# A nanobody against an SseB N-terminal domain-containing protein

This site on a Streptomycetaceae SseB protein N-terminal domain-containing protein posed a mixed chemical problem. Nonpolar side chains from helices, strands and loops lay beside charged and backbone groups, which are costly to bury without a partner.

Target sequence: MELTAEIAAIRAGGGDPARLVGEFRRTALFVPFAVGDDGSHEGLMSAVTGGIRWFYAFTDEQALARFAVARADADRSWEYLSILGARLTDAVIPLVDGPAGVAVNVADEDGSMFFPPVSGIVPDAYAVDVDPAGAA

Starting nanobody: QVQLVESGGGLVQAGGSLRLSCAASGFTFSFYLMGWYRQAPGKQRELVAAIDYAGSTDYADFVEGRFTISRGNAKNTVYLQMNSLSVEDTAVYYCATRNAFLPDESSYYWGQGTQVTVSS

Predicted structure:
């Protein structure tokens, strides 16, 4: 089942969180680059809220386009990385200072989903809910 | 299927302590936010304490430092340590949870409740 279908199932009060995380990991996501004042890329676009850095990820170019419209920035050239969810959680997030998660399709009122930095989503060494003594 | 089973309630003298437990099953514990609510006769159900996946806690004002919420390692259990109990704490205490993937989600799964009665 595609990630968007698993998201819809969870939002409808059904679905299976383990299946949702599995589909997220196997899905190629579009992660826009942050741009600096001079137009250069400053890494992957993210926002910090509640002490957690949230990388923005989109299931297709249309979801990214809706995000660009919502930011009133649709006429900007949007460059992005295409990357598996598993690579975001297993390779990218470990390089970030502090806890980080992935926010999927944030411009979609009924289609968004947040993947927090917890055991089962990010490696235990970077999960906020794992006791370091028990991480082994 | 999410299931929540509260325990640890009972009769206790004012000034005493109780420790409530909520055993959770049927889900991956890390994917859920946990909380304790209470309902006294004739009153609406009210938040007592909540704990998120990062361990950040939130307490109702009436708790006044007397209660502590915690999550048990690998036991899929959330606890409420209640100290310095008074008659006003008499209520049915409910464990509640919701998935962690939707920060604005208002749908909760509820336990059956455990009675706490504080005698003077």
């Amino acid at each position: 089942m595609e990630l968007t279908a698993e998201i819809a199932a969870i939002r409808a009060g059904g679905g299976d969180p383990a299946r949702l995380v599995g589909e997220f990991r196997r899905t190629a996501l579009f992660v826009p680059f942050a741009v600096g004042d001079d137009g250069s890329h400053e890494g992957l676009m993210s926002a910090v809220t509640g002490g957690i850095r949230w990388f923005y990820a989109f299931t297709d170019e249309q979801a990214l386009a809706r995000f660009a419209v919502a930011r009133a920035d649709a006429d900007r050239s949007w460059e992005y990385l295409s990357i598996l969810g598993a690579r975001l959680t297993d390779a990218v997030i470990p390089l970030v200072d502090g806890p980080a998660g992935v926010a999927v399709n944030v411009a979609d009122e009924d289609g968004s989903m947040f993947f927090p930095p917890v055991s089962g989503i990010v490696p235990d060494a970077y999960a906020v809910d794992v006791d370091p003594a028990g991480a082994a | 299927q999410v299931q929540l089973v509260e325990s640890g309630g009972g009769l206790v003298q004012a000034g005493g302590s109780l420790r409530l437990s909520c055993a959770a099953s049927g889900f991956t514990f890390s994917f859920y936010l946990m909380g304790w609510y209470r309902q006294a006769p004739g009153k609406q159900r009210e938040l007592v304490a909540a704990i998120d996946y990062a361990g950040s806690t939130d307490y109702a004002d009436f708790v006044e430092g007397r209660f502590t919420i915690s999550r048990g390692n690998a036991k899929n259990t959330v606890y409420l340590q209640m100290n310095s109990l008074s008659v006003e704490d008499t209520a049915v205490y409910y464990c509640a949870t919701r998935n962690a993937f939707l920060p604005d989600e208002s749908s909760y799964y509820w336990g059956q409740g455990t009675q706490v009665t504080v005698s003077s």

All structures and binding outcomes here were predictions, with no measurements behind them. Numbering runs sequentially along each chain rather than by an antibody scheme.

Each candidate was made from the template, the best design so far, and its edits were carried forward only if it ranked higher.

## CDR3 and the target strand around F114

The F101V, L102Q candidate was predicted to bind less strongly. In the template, binder F101 lay against target P17, L20, V21, M113, F115, P116 and I121, its backbone hydrogen-bonded to that of F114, while binder L102 touched target R11 and M113. The candidate could not be placed reliably, but valine plausibly covered too little of this nonpolar surface.

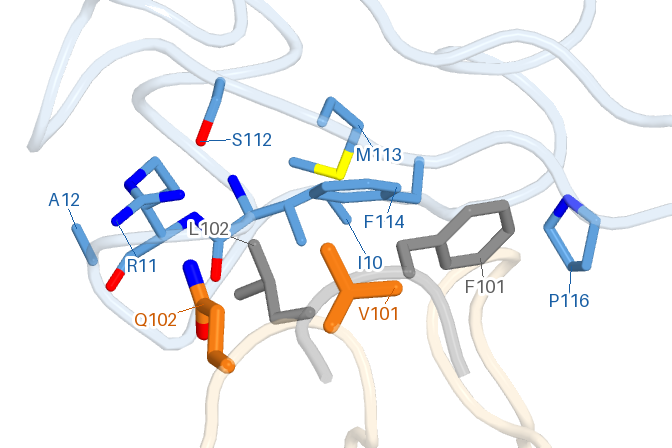
F101V and L102Q laid onto the template's pose, with old side chains gray, new ones orange, and target residues including R11, M113 and F114 blue. Each close-up shows one of several predicted models, with close polar atoms joined by dashes; the text counts only contacts that most of the models share.

Introduced together, A100N and F101M impaired predicted binding. Binder A100 had only grazed target F114 and P116. No dependable pose emerged, and either the added amide or the lost ring could have been responsible.

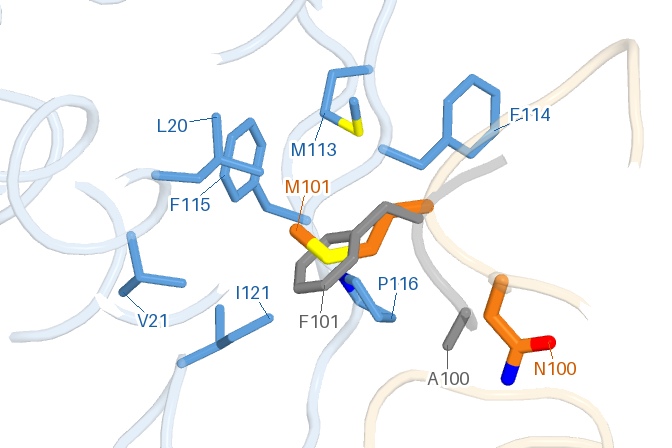
A100N and F101M beside target F114, F115 and P116.

With F101I and L102Q, binding was expected to decrease relative to the template. Isoleucine kept position 101 nonpolar, yet the pose was uncertain, suggesting that shape mattered too.

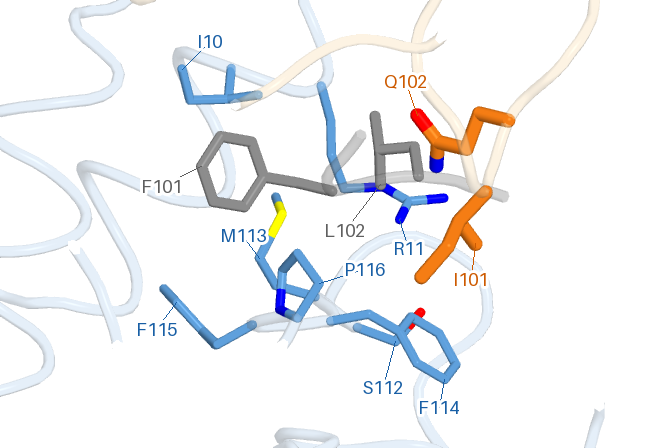
F101I and L102Q overlaid on the template's pose near target R11, M113 and F115.

Next came Y32D with F101I, and modelled binding was diminished. Binder Y32 had brushed target P17, so aspartate may have brought charge near a nonpolar patch. Lacking a reliable pose, this remained an inference, confounded by the change at 101.

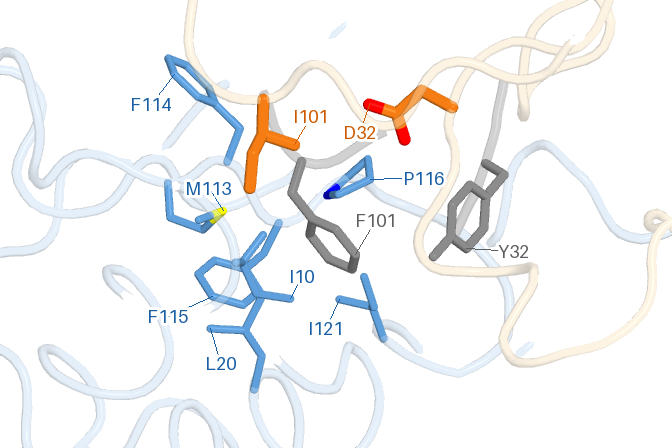
Y32D and F101I overlaid on the template's pose, with target L20, F115 and I121.

The candidate with L102Q alone was predicted to bind more strongly, and it became the template. Glutamine kept leucine's contacts with target R11 and M113, and binder E105 gained a salt bridge to R11. A polar amide may have suited the arginine's surroundings better. This also implicated F101V and F101I in their earlier pairings with L102Q.

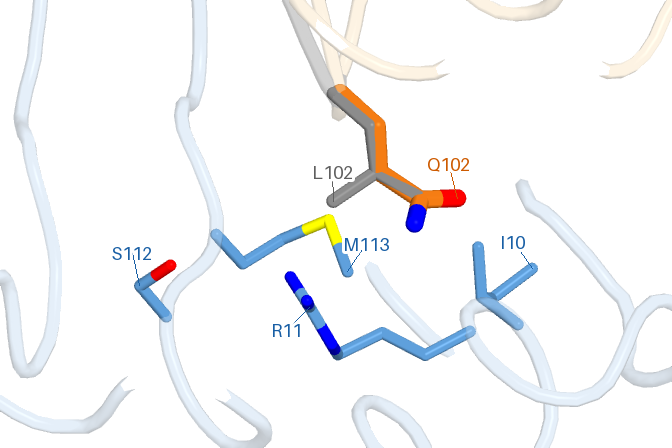
L102Q beside target R11 and M113.

In this template, F101L and Q102I greatly impaired predicted binding. The pair removed both the ring against target F115 and the amide beside target R11, and no trustworthy pose remained.

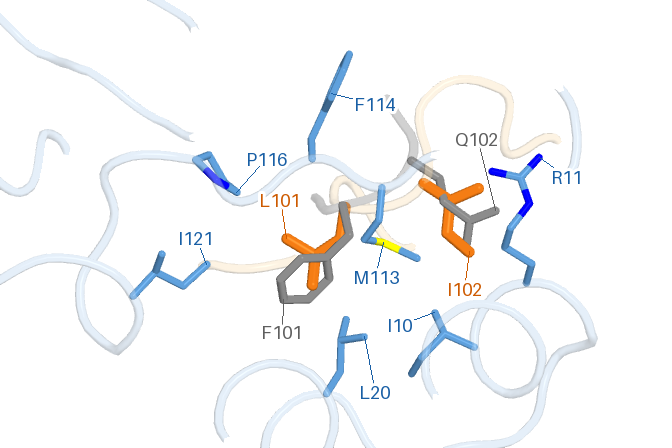
F101L and Q102I near target R11, M113 and P116.

## Contacts with the target's loops and the R11 region

With S30T and Y53L, binding was expected to fall far below the template's. Binder S30 had touched target V118 and S119 and hydrogen-bonded to D129, while binder Y53 had covered target I52, P116, V118 and V128. The candidate's placement was unresolved, and either edit might have disturbed these contacts.

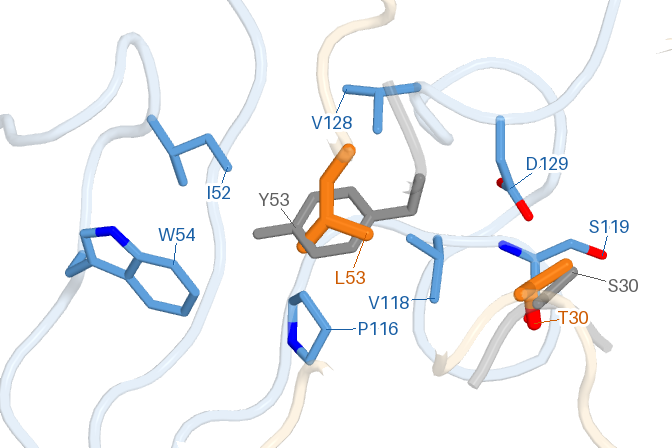
S30T and Y53L near target I52, V118 and D129.

F101R was examined alone, and it sharply diminished computed binding. No convincing pose was found. The likely cost was a positive charge where phenylalanine had sat among nonpolar target residues such as L20, F115 and I121.

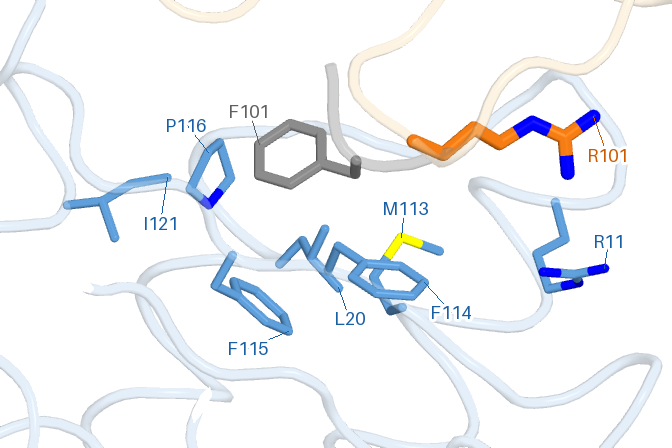
F101R overlaid on the template's pose among target L20, F115 and I121.

The Q102D, P103W candidate was predicted to bind far less strongly. Binder Q102 had rested on target R11 and M113, and binder P103 had skimmed target F114. Aspartate might seem a natural partner for arginine, but it shortened the side chain, while replacing proline added bulk and may have loosened the loop. Without a firm pose, neither explanation could be checked.

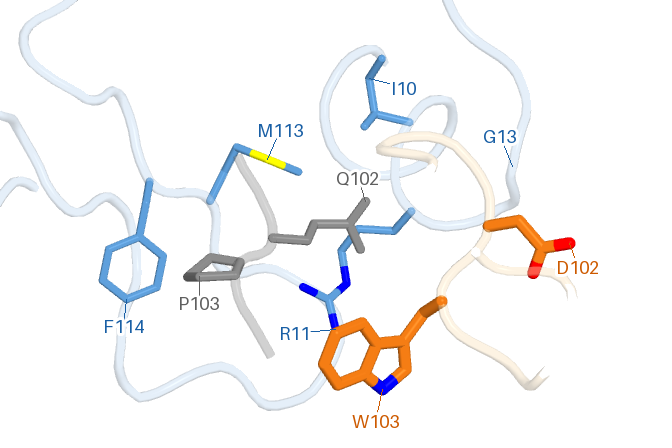
Q102D and P103W overlaid on the template's pose near target R11 and F114.

Once introduced, S30N and A54I severely impaired predicted binding. Both enlarged small binder residues, S30 beside target D129 and A54 against target V128. Crowding was possible, but the pose was uncertain and neither edit was isolated.

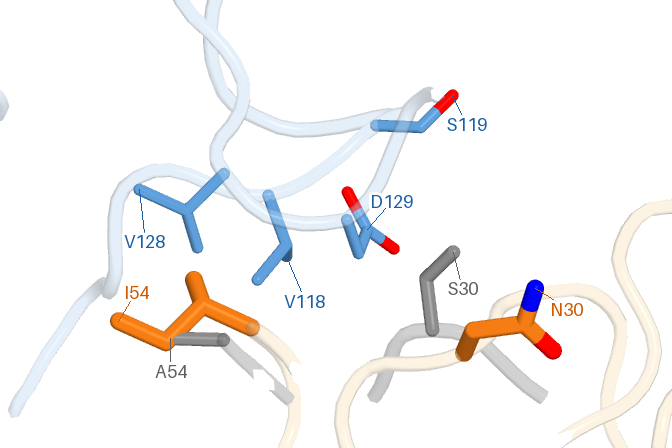
S30N and A54I overlaid on the template's pose near target V128 and D129.

With Y109V, binding was expected to decrease. Binder Y109 had made only glancing contact with target G13, and valine made no lasting contact. The salt bridge from binder E105 to target R11 also vanished, so tyrosine may have helped to position CDR3.

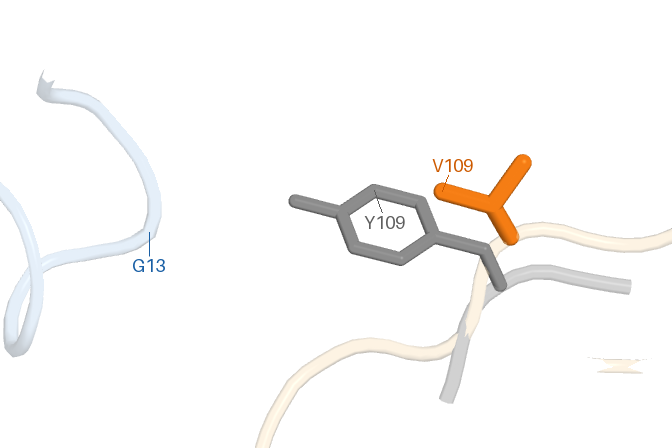
Y109V with target G13.

S30T was then examined alone, and modelled binding was greatly diminished. Threonine retained a hydroxyl like the one serine could offer target D129, yet gave no settled pose. Its branch next to the backbone may have fitted poorly beside target V118 and S119. This edit could have accounted for the earlier S30T, Y53L result by itself.

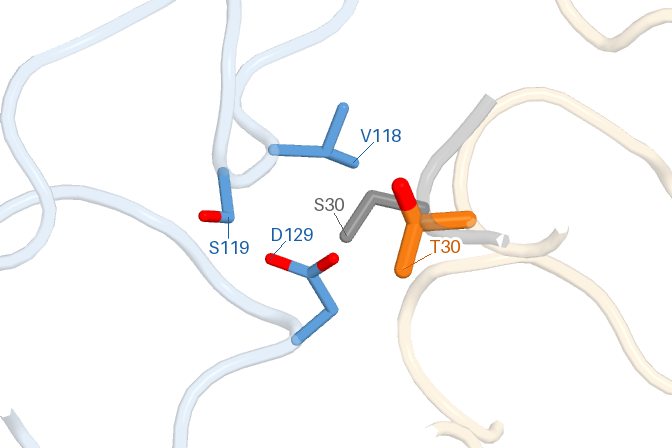
S30T beside target V118, S119 and D129.

## The target's helical face

The N99F, S107N candidate was predicted to bind far more strongly, and both edits were carried forward. Binder N99 had scarcely reached target I10, whereas F99 lay against I10, P17 and L20. Binder N107 grazed target G13, where serine had made no steady contact.

Neighbouring contacts shifted too. Binder F101 gave up target P17, L20 and V21 and gained packing against F114, binder P103 met target S112, and binder D104 formed a salt bridge with target R11. The two phenylalanines seemed to divide the nonpolar surface between them, although neither edit was tested alone.

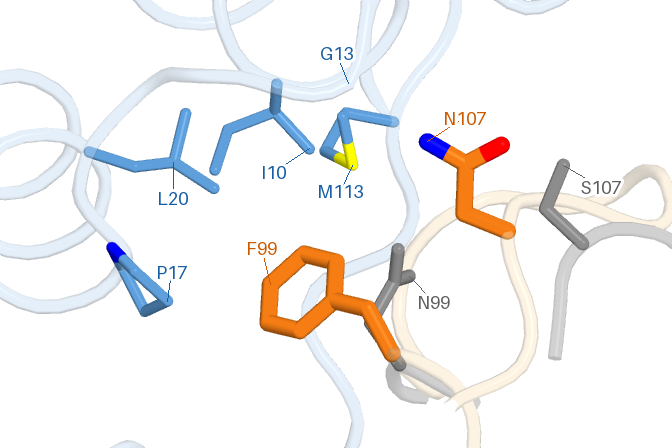
N99F and S107N near target I10, G13, P17 and L20.

Added together, S30N and F31W improved predicted binding and entered the template. Binder N30 kept serine's hydrogen bond to target D129, lost its contact with V118, and hydrogen-bonded to the S119 backbone. Binder W31 retained target P17, V21, G120 and I121, exchanged V118 for A18, and also bonded to the S119 backbone, presumably through the indole NH that phenylalanine lacked.

Binder F101 picked up target V118, while binder N73 lost a hydrogen bond to the backbone of target D129. The new bonds may have outweighed that loss. Asparagine was evidently acceptable at 30 in this setting, casting suspicion on its earlier partner, A54I.

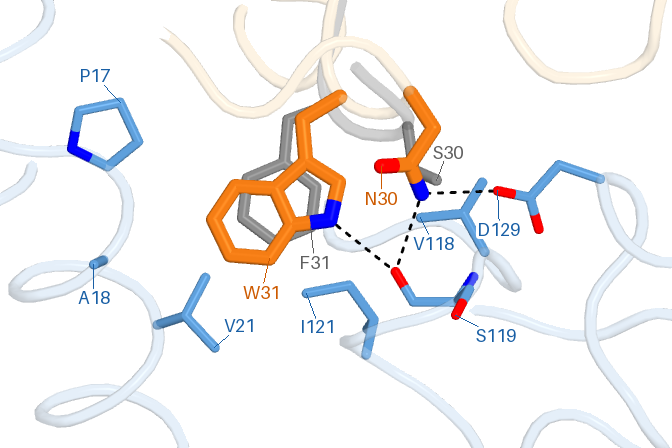
S30N and F31W near target A18, S119 and D129.

## CDR2 and CDR3 over the target's strands

With Y53F and F101E, binding was expected to drop steeply. The first edit removed only a hydroxyl from the ring against target I52 and V128, while the second put a carboxylate at a nonpolar position. No reliable pose resulted. By analogy with F101R, charge was the likelier cause, leaving Y53F's own effect unknown.

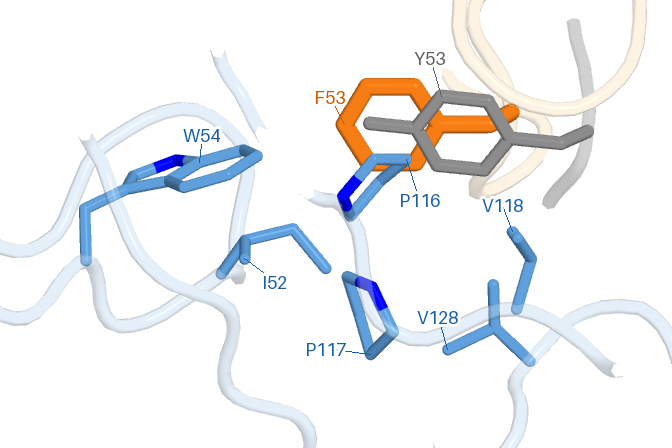
Y53F beside target I52, P116, V118 and V128.

A54W was examined next, and computed binding was diminished. Tryptophan kept alanine's contact with target V128 and reached I52, but binder Y53 lost both of those partners. The larger residue apparently competed with its neighbour for the same surface.

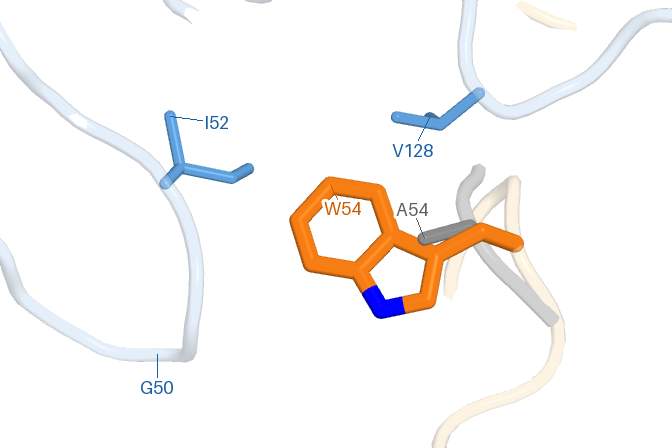
A54W beside target G50, I52 and V128.

The F101M, Q102I candidate was predicted to bind far less strongly. Binder M101 kept the backbone hydrogen bond to target F114 and most of the ring's contacts, losing V118. Binder I102 touched target I10 and M113 as well as glutamine's partner R11, while binder P103 lost target S112. These modest changes did not readily explain so large a drop, though a flexible chain may have packed less well than a flat ring.

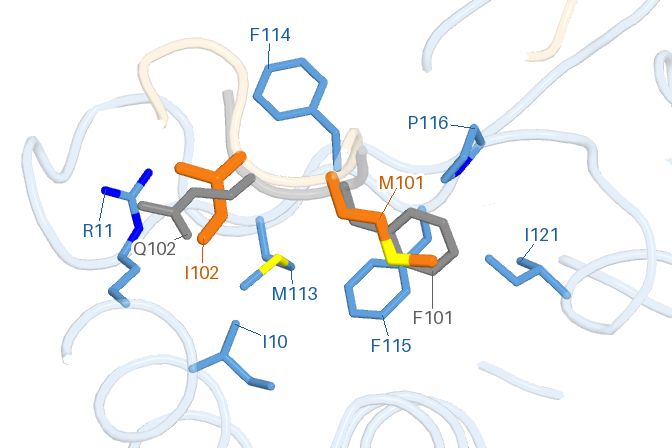
F101M and Q102I near target I10, R11, M113 and F114.

## The whole interface

The best design carried S30N, F31W, N99F, L102Q and S107N, and was predicted, with a confident interface, to bind far better than the start.

Its sequence: QVQLVESGGGLVQAGGSLRLSCAASGFTFNWYLMGWYRQAPGKQRELVAAIDYAGSTDYADFVEGRFTISRGNAKNTVYLQMNSLSVEDTAVYYCATRFAFQPDESNYYWGQGTQVTVSS

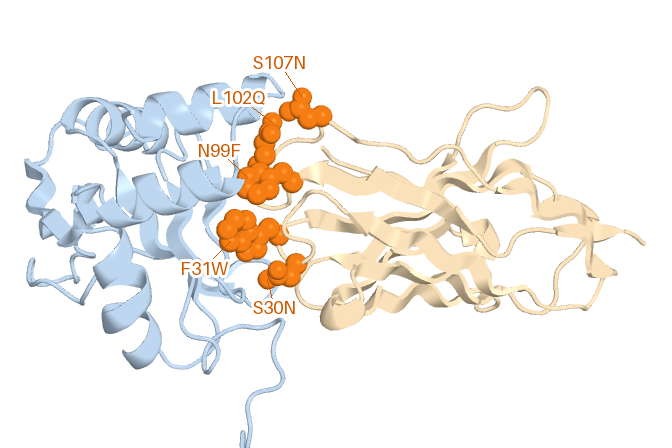
The final complex, with the target pale blue, the binder pale orange, and side chains differing from the start as orange spheres.

The predictions favored an aromatic core on the binder: F101 on the target strand around F114, F99 and W31 against the target's helical face, and Y53 over target I52 and V128, with a small A54 beside it. Around that core they favored polar binder residues, with N30 bonding to target S119 and D129, Q102 and D104 meeting target R11, and N107 bonding to the backbone of target I10 and R11 in the final model.

They disfavored every candidate that replaced binder F101, whether with an aliphatic or a charged residue, although only arginine was tested alone. They also argued against threonine at binder position 30, bulk at 54, and valine in place of Y109.